Researcher: The target is a BRICHOS domain-containing protein from Eleutherodactylus coqui.

Target sequence: MLLLGLFALFVNPLFADEAFQFVGQGYNGEREYHTVNINEQVKVVVLNVYSGAQSANAVFDYSQNIVAYQMPYKGICVLAHMDIATFPGLGRINEWIHTKREQKKDLEELHKHYFVTNQQVNDIAMYGNAVESLCWGIPTYWAREYNTPREELGAEGCAGIHLFCLRIGLCAGFHL

Starting nanobody: EVQLVESGGGLVQAGGSLRLSCVASGIPLSVLTKAWYRQPPGNERDWVATIFDDDAKYADSVKGRFTVSRDNAKNTLYLQMNSLEPEDTATYYCWDSQRIIWGQGTLVTVSS

A model of the two together, with the target as the first chain:
């Protein structure tokens, strides 16, 4: 009788099985498929957009204040530090999910602009399990958020990602 | 616990065909966004194909030659590779984007 105690089993999955999903319109009118999966225990959000060449996967790690963007067509991952003052917190992500489910209004999109540097990330494991898994075996570069026009940064190429309620611009001094 | 296990790799001559399988365990395949990646020897991982619901997209280098499909009853994702070329030589990985989980990989070698 005392051999097994199932009452001590706490079911806290690392990620919720019920990711939030919706279909949006892409740049050329193509359908975009979006998913958002939140693990509140470790403060990680996984975001995915399936949009052909502009497909992307992202991790927002709020415990380390790190953002990672993985772009399959470009073959790279990009890491950036969160700007706590302007980057949407977990509460805001949840509010966006609620509003999208009700479909009562179009949400204003938040724009984030990054310059991708040539500085490679040497030890991806330092930035948590989710970032490490997202970028495993993929060339990974540091990026810095900026507010100035890209012309002043010497950018040679830019890529855009529509990721949930975010419009992410990534520019580099090399071809993305 | 969620796991992805690839199989079906091997040696094949150029112009040949091969079908890779990826068996998911611990979660129904139908709730995953599934992709295939490949890593050529000494190189970085490249995206190959993604399937979401019944919509599939392919890298330009494999378009028209590769087909991704799934069998939800067997909890298995497939990659049918036709008209294989030596540059298709790579370790092929199954990937779930929602949980960011990779399989262990299966090696495909295409000889001239």
């Amino acid at each position: 009788m005392l051999l097994l105690g199932l009452f001590a089993l706490f079911v806290n999955p690392l990620f919720a099985d019920e990711a939030f999903q919706f279909v949006g319109q892409g740049y050329n009118g193509e359908r975009e498929y979006h998913t958002v999966n939140i693990n509140e225990q470790v403060k990680v959000v996984v975001l995915n957009v399936y949009s052909g060449a502009q497909s992307a996967n992202a991790v927002f790690d709020y415990s380390q204040n790190i953002v990672a963007y993985q772009m399959p067509y470009k073959g790279i991952c990009v890491l950036a530090h969160m700007d706590i003052a302007t980057f949407p917190g977990l509460g805001r992500i949840n509010e966006w999910i609620h509003t999208k489910r009700e479909q009562k209004k179009d949400l204003e999109e938040l724009h984030k602009h990054y310059f991708v540097t040539n500085q490679q990330v040497n030890d991806i494991a330092m930035y948590g399990n989710a970032v490490e898994s997202l970028c495993w075996g993929i060339p990974t570069y540091w990026a810095r958020e900026y507010n100035t026009p890209r012309e002043e940064l010497g950018a040679e190429g830019c890529a855009g990602i529509h990721l949930f309620c975010l419009r992410i611009g990534l520019c580099a001094g090399f071809h993305l | 616990e969620v796991q992805l296990v690839e199989s079906g790799g091997g040696l094949v001559q150029a112009g040949g065909s091969l079908r890779l399988s990826c068996v998911a365990s611990g979660i129904p395949l139908s709730v995953l966004t599934k992709a295939w990646y490949r890593q050529p020897p000494g190189n970085e991982r490249d995206w190959v194909a993604t399937i979401f619901d019944d919509d599939a997209k392919y890298a330009d280098s494999v378009k028209g030659r590769f087909t991704v499909s799934r069998d939800n009853a067997k909890n298995t994702l497939y990659l049918q590779m036709n008209s294989l070329e030596p540059e298709d030589t790579a370790t092929y990985y199954c990937w779930d984007s929602q949980r960011i989980i990779w399989g262990q990989g299966t090696l495909v070698t295409v000889s001239s």

Modeller: Every structure and outcome here is a computed prediction, with no binding measurements behind it.

Researcher: Numbering sequentially along each chain, what does I100L in the binder's CDR3 do?

Modeller: It is expected to help greatly. Leucine keeps isoleucine's packing on target V46 and A130, adds L134, and trades packing on S133 for a backbone hydrogen bond. The binder shifts, bringing its W95 against target Q70. Leucine's shape probably fits this largely hydrophobic patch better. This becomes the parent sequence.

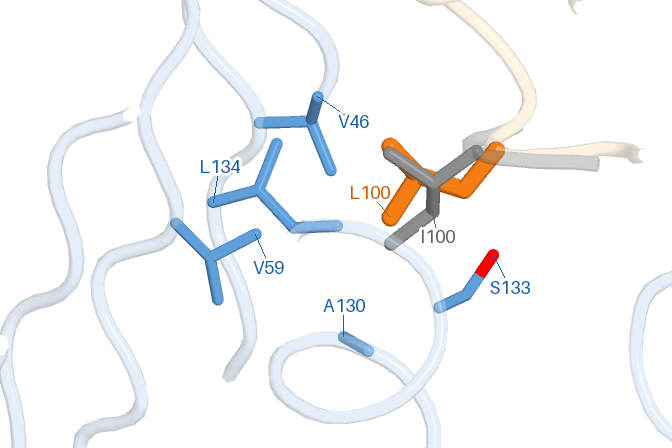
I100L near target V46, A130, S133 and L134, with the old side chain gray, the new one orange and target residues blue. Here and below, any dashes link polar atoms that lie close in one sampled model; the discussion ignores those that don't recur across predictions.

Researcher: What about D53R in CDR2 with Q98N in CDR3?

Modeller: That variant is predicted to bind much worse. Position 53 goes from no steady contact to grazing target Y33. Residue 98 leaves target T35 to hydrogen-bond with N37 and N48, while binder S97 loses a bond to N48. The accompanying shift in pose may be the cost, but neither mutation is isolated.

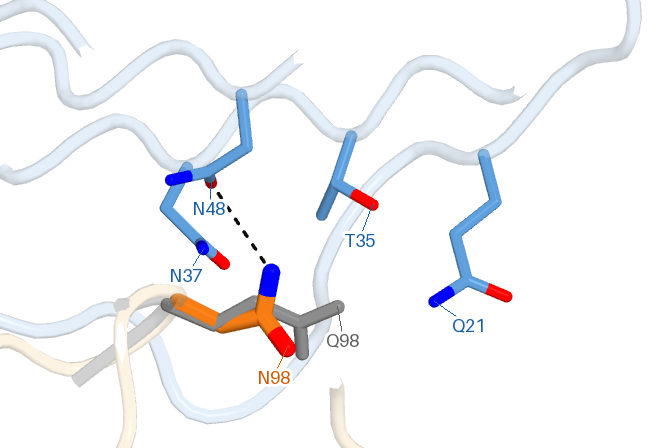
Q98N among target Q21, T35, N37 and N48.

Researcher: And F52M and K57R in CDR2, with L100M and I101D in CDR3?

Modeller: Together they are expected to hurt badly. No reliable pose emerges, so the new contacts are unknown. In the parent sequence, F52 rests on target Y33 and Y50 and L100 sits in the hydrophobic patch, so two packing sites may be disturbed at once.

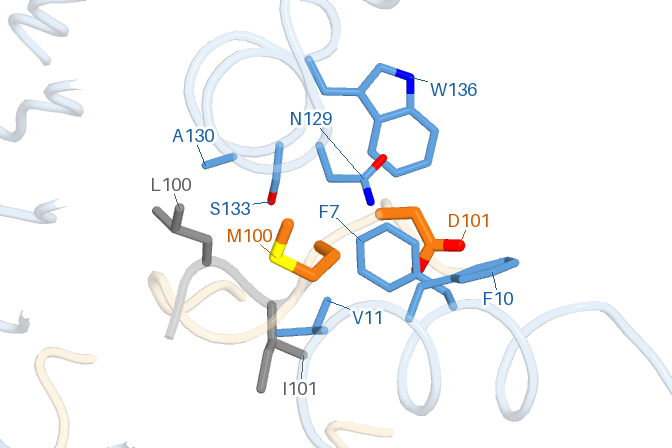
L100M and I101D laid onto the parent pose, near target A130, S133 and W136.

Researcher: How do F52E, Y58M, S97G and I101L fare?

Modeller: Predicted binding is much worse. Residues 58 and 101 lose only faint contacts, and G97 keeps the backbone bond to target N48 while losing serine's additional one. E52 still lies against target Y33 and Y50, where a charge probably suits less well than a ring. The pose also shifts, and binder D55 loses its hold on target Y50.

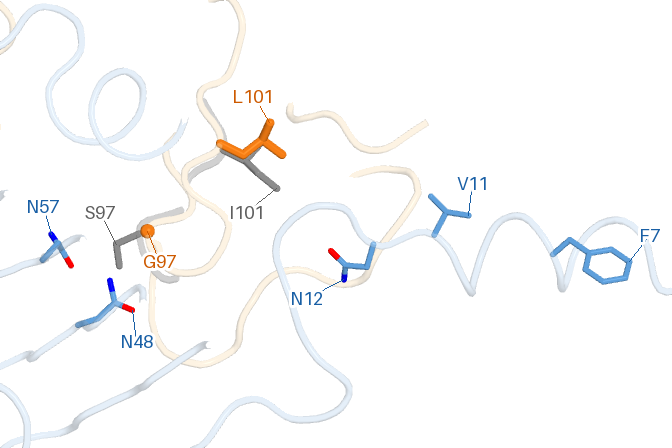
S97G and I101L with target F7, V11, N48 and N57.

Researcher: What if D53R is paired with K57L?

Modeller: The pair is expected to help, and joins the parent sequence. R53 lies against target Y33, which aspartate did not, and arginine often suits an aromatic face. L57 keeps target G52 but leaves Y73, which now hydrogen-bonds with binder D60. Either mutation could account for the gain.

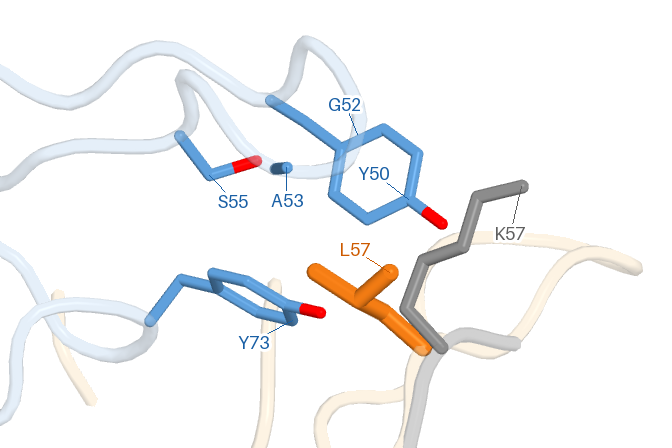
K57L beside target Y50, G52 and Y73.

Researcher: What comes of F52V, R53H, W95R and R99Y?

Modeller: Predicted binding is about unchanged, so the parent sequence stays. V52 and H53 keep their predecessors' tyrosine contacts. In CDR3, R95 swaps packing on target N57 and Q70 for hydrogen bonds to Q70 and the L134 backbone, and Y99 picks up target F15. These gains may offset losses elsewhere, including binder R45 against target W136.

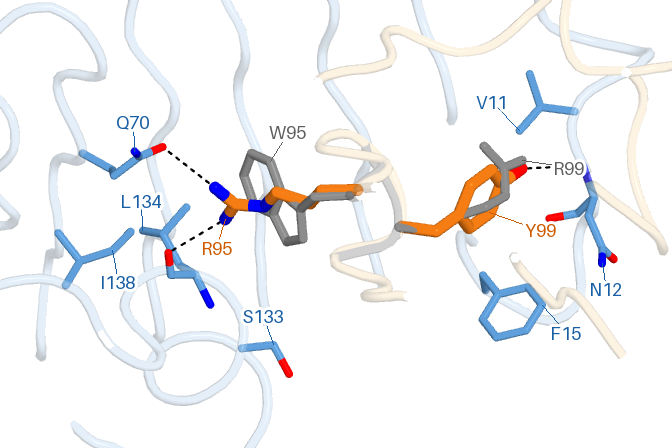
W95R and R99Y with target F15, Q70 and L134.

Researcher: And F52L, D55T, W95F and R99K?

Modeller: This set is expected to hurt considerably. Residue 52 moves from the target's Y33 and Y50 to N37, and residue 95 from the target's N57, Q70 and L134 to Y50. T55 loses aspartate's bond to target Y50, and K99 has no steady partner. The shifted binder also loses L100's backbone bond, suggesting a poorer overall fit.

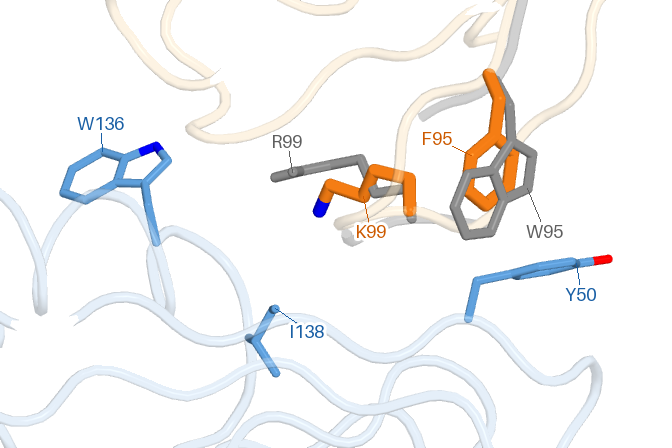
W95F and R99K near target Y50, W136 and I138, with the old binder laid onto the new pose.

Researcher: What about V31T and T33D in CDR1, plus D55N and Q98N?

Modeller: The variant is predicted to bind better, and all four mutations enter the parent sequence. Binder T33 had no steady contact, whereas D33 hydrogen-bonds to target T35 and Y50, whose hydroxyls suit a carboxylate. N98 also bonds to T35, where glutamine only packed. T31 stays peripheral, and N55 gives up target Y50. The new polar network plausibly outweighs that loss.

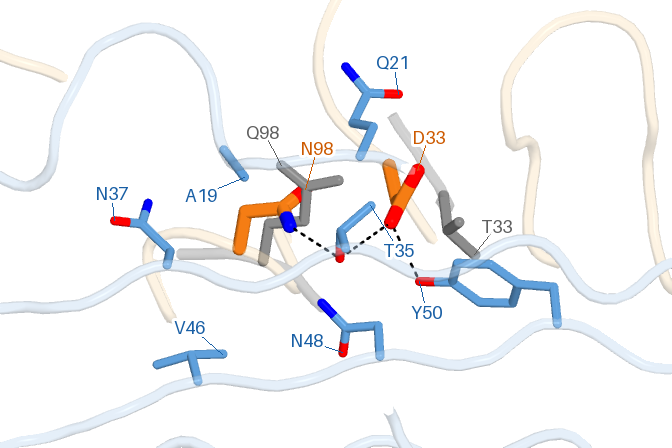
Q98N and T33D with target T35, N37, N48 and Y50.

Researcher: How about N55T, A56T, L57F and R99N?

Modeller: They are expected to hurt. T55 settles against target Y33 and F57 extends from target Y50 to S51 and G52, while residues 56 and 99 still touch little or nothing. However, binder R53 loses target Y33, and framework W102 loses packing and a hydrogen bond at target S133. The added contacts apparently do not compensate.

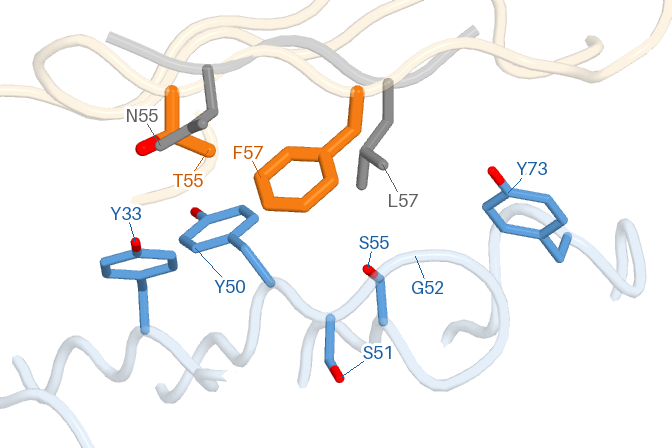
L57F and N55T near target Y33, Y50, S51 and G52.

Researcher: What do T31V and I101T do?

Modeller: Binding is predicted to be worse. Both positions lose only glancing contacts, 31 with target E18 and Q21 and 101 with target S133. The cost may be indirect, since binder S97 loses its backbone bond to target N48 and W102 again loosens from S133.

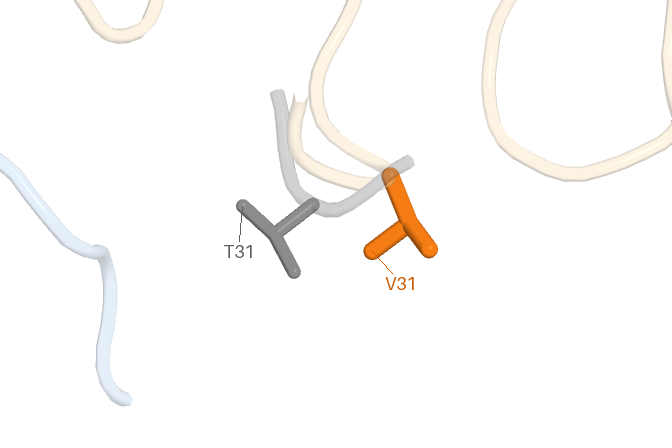
T31V, with the old binder laid onto the new pose and no target residue close enough to draw.

Researcher: And R53K, L57R, S97N and N98S?

Modeller: These are expected to hurt a great deal. The binder adopts a different pose, with K53 at target S63 and Q64, R57 salt-bridged to target D123, N97 at target W142 and S98 at target H81. Those contacts replace the ones on the target's Y33, T35, N48 and Y50, so the new salt bridge comes with the loss of the old site.

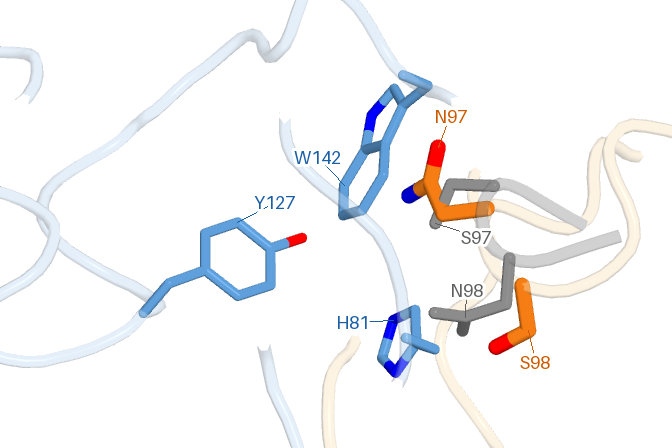
S97N and N98S near target H81, Y127 and W142, with the old binder laid onto the new pose.

Researcher: What happens with D33Y, R99F, L100Y and I101W?

Modeller: The prediction is much worse binding, with no dependable pose to explain it. Tyrosine removes the carboxylate that bonded to target T35 and Y50, and three consecutive aromatics might crowd CDR3, but both explanations are conjecture.

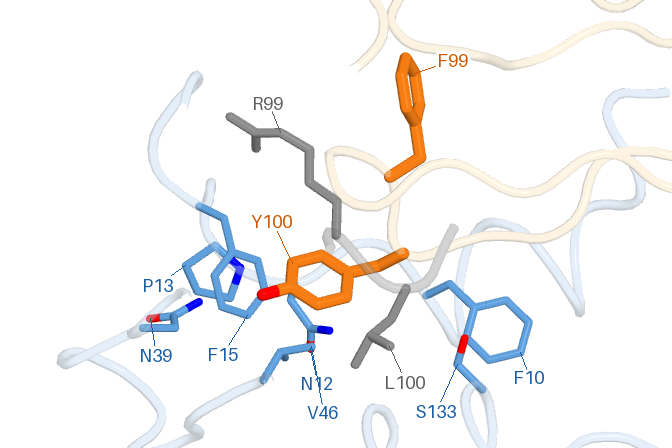
L100Y and R99F laid onto the parent pose, near target F15, V46 and S133.

Researcher: What about F52N, N55S, L57Y and Y58F, all in CDR2?

Modeller: That variant is predicted to bind far worse. N52 only brushes target Y33 and Y50, where phenylalanine packed, and neighbouring R53 loses Y33 too. S55 and F58 remain marginal, while Y57 adds target G52. Lost cover over the two target tyrosines is a likely cause, though F52N is not isolated.

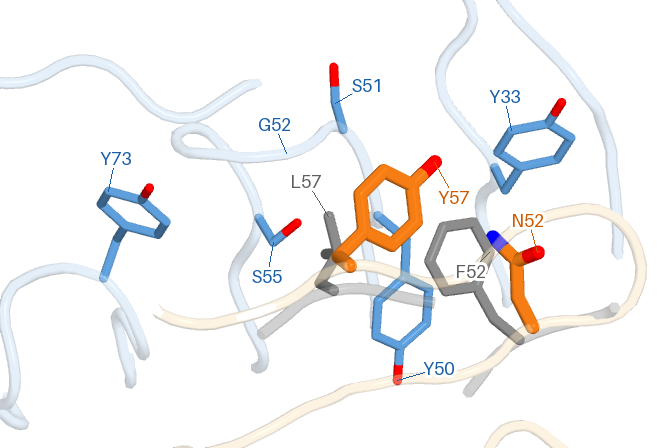
L57Y and F52N with target Y33, Y50 and G52.

Researcher: What does D33T do alone?

Modeller: It is expected to hurt severely. Threonine still touches target Y50 but loses the hydrogen bonds to it and to T35. Binder N98 and W102 each lose a bond as well. This single mutation shows that D33 matters to the prediction, probably by anchoring the polar network.

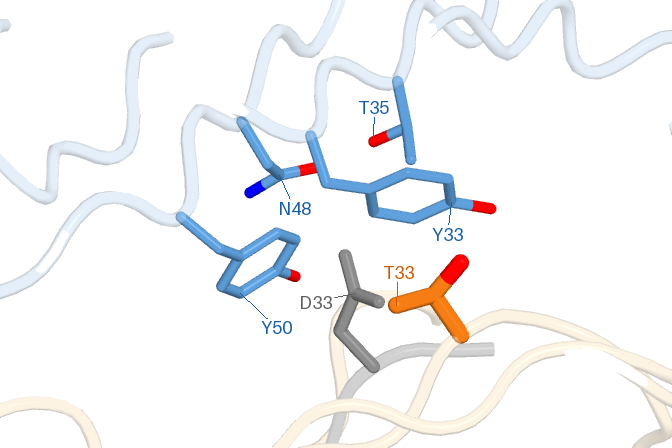
D33T among target Y33, T35, N48 and Y50.

Researcher: And L32Q in CDR1 with S97G?

Modeller: They are expected to make little difference, and are not carried forward. Residue 32 remains at the fringe near target D17. G97 loses serine's bond to target Y50 but retains the backbone bond to N48, suggesting that the side chain is dispensable here. Binder N98's bond to target T35 also goes without evident cost.

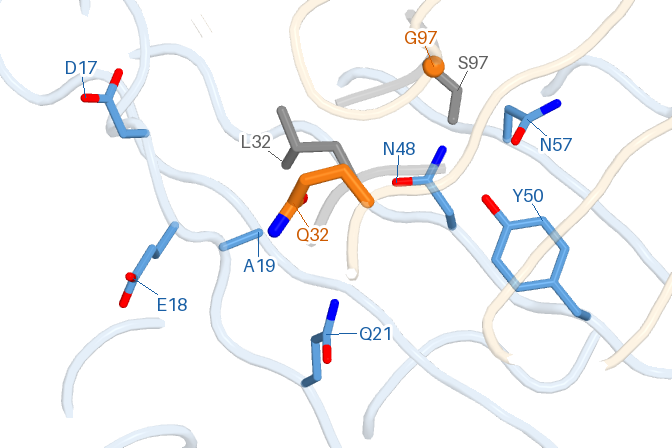
S97G and L32Q near target D17, N48 and Y50.

Researcher: How do D33T, R53D, R99N and L100I fare?

Modeller: Much worse binding is predicted. T33 again loses both hydrogen bonds, D53 leaves target Y33, and N99 stays peripheral. I100 keeps target V46 and the backbone bond to S133, but trades the target's V59 and A130 for packing on S133 and L134. D33T alone was very costly, so the others' share is unclear.

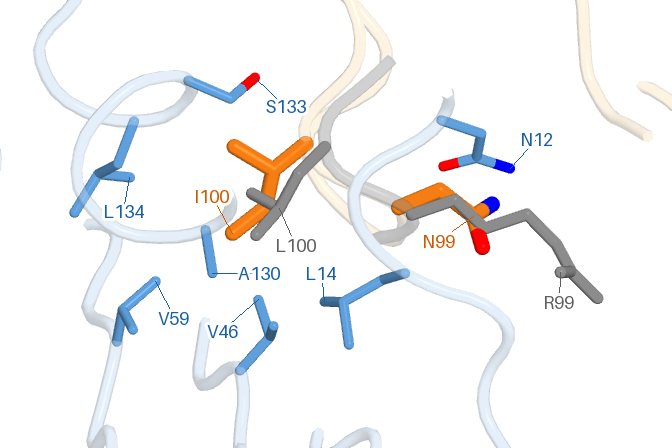
L100I and R99N with target V46, V59, A130, S133 and L134.

Researcher: Which design comes out best overall?

Modeller: The one carrying V31T, T33D, D53R, D55N, K57L, Q98N and I100L. It is predicted to bind far better than the start, with a confidently modelled interface.

Final sequence: EVQLVESGGGLVQAGGSLRLSCVASGIPLSTLDKAWYRQPPGNERDWVATIFRDNALYADSVKGRFTVSRDNAKNTLYLQMNSLEPEDTATYYCWDSNRLIWGQGTLVTVSS

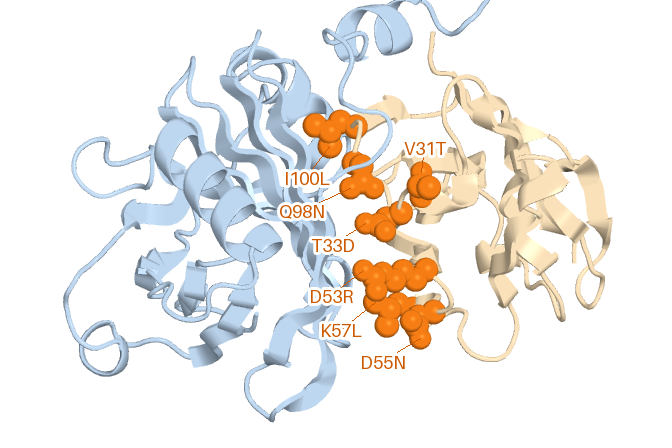
The final complex, with the target pale blue, the binder pale orange and side chains that differ from the start as orange spheres.

Researcher: What does this target want from a binder?

Modeller: The predictions most clearly favor leucine at binder position 100, against target V46, V59 and A130, and aspartate at 33, bridging the hydroxyls of target T35 and Y50. Single mutations support both.

With less certainty, they favor a nonpolar side chain at 52 over target Y33 and Y50, supported by binder R53 and L57. Phenylalanine serves there, and valine is tolerated in one combination. Binder W95 packs against target N57 and L134, though arginine is tolerated in that same combination, and position 97 offers a backbone bond to target N48. The unmutated framework completes the interface, with Y37, E44, R45, W47 and W102 meeting target Q70, P139, W136, Y73 and S133, respectively.

The predictions argue against threonine at 33 and isoleucine at 100. On the weaker evidence of combined mutations, they also disfavor glutamate or asparagine at 52, a run of bulky aromatics at 99 to 101, and changes that loosen binder W102 from target S133.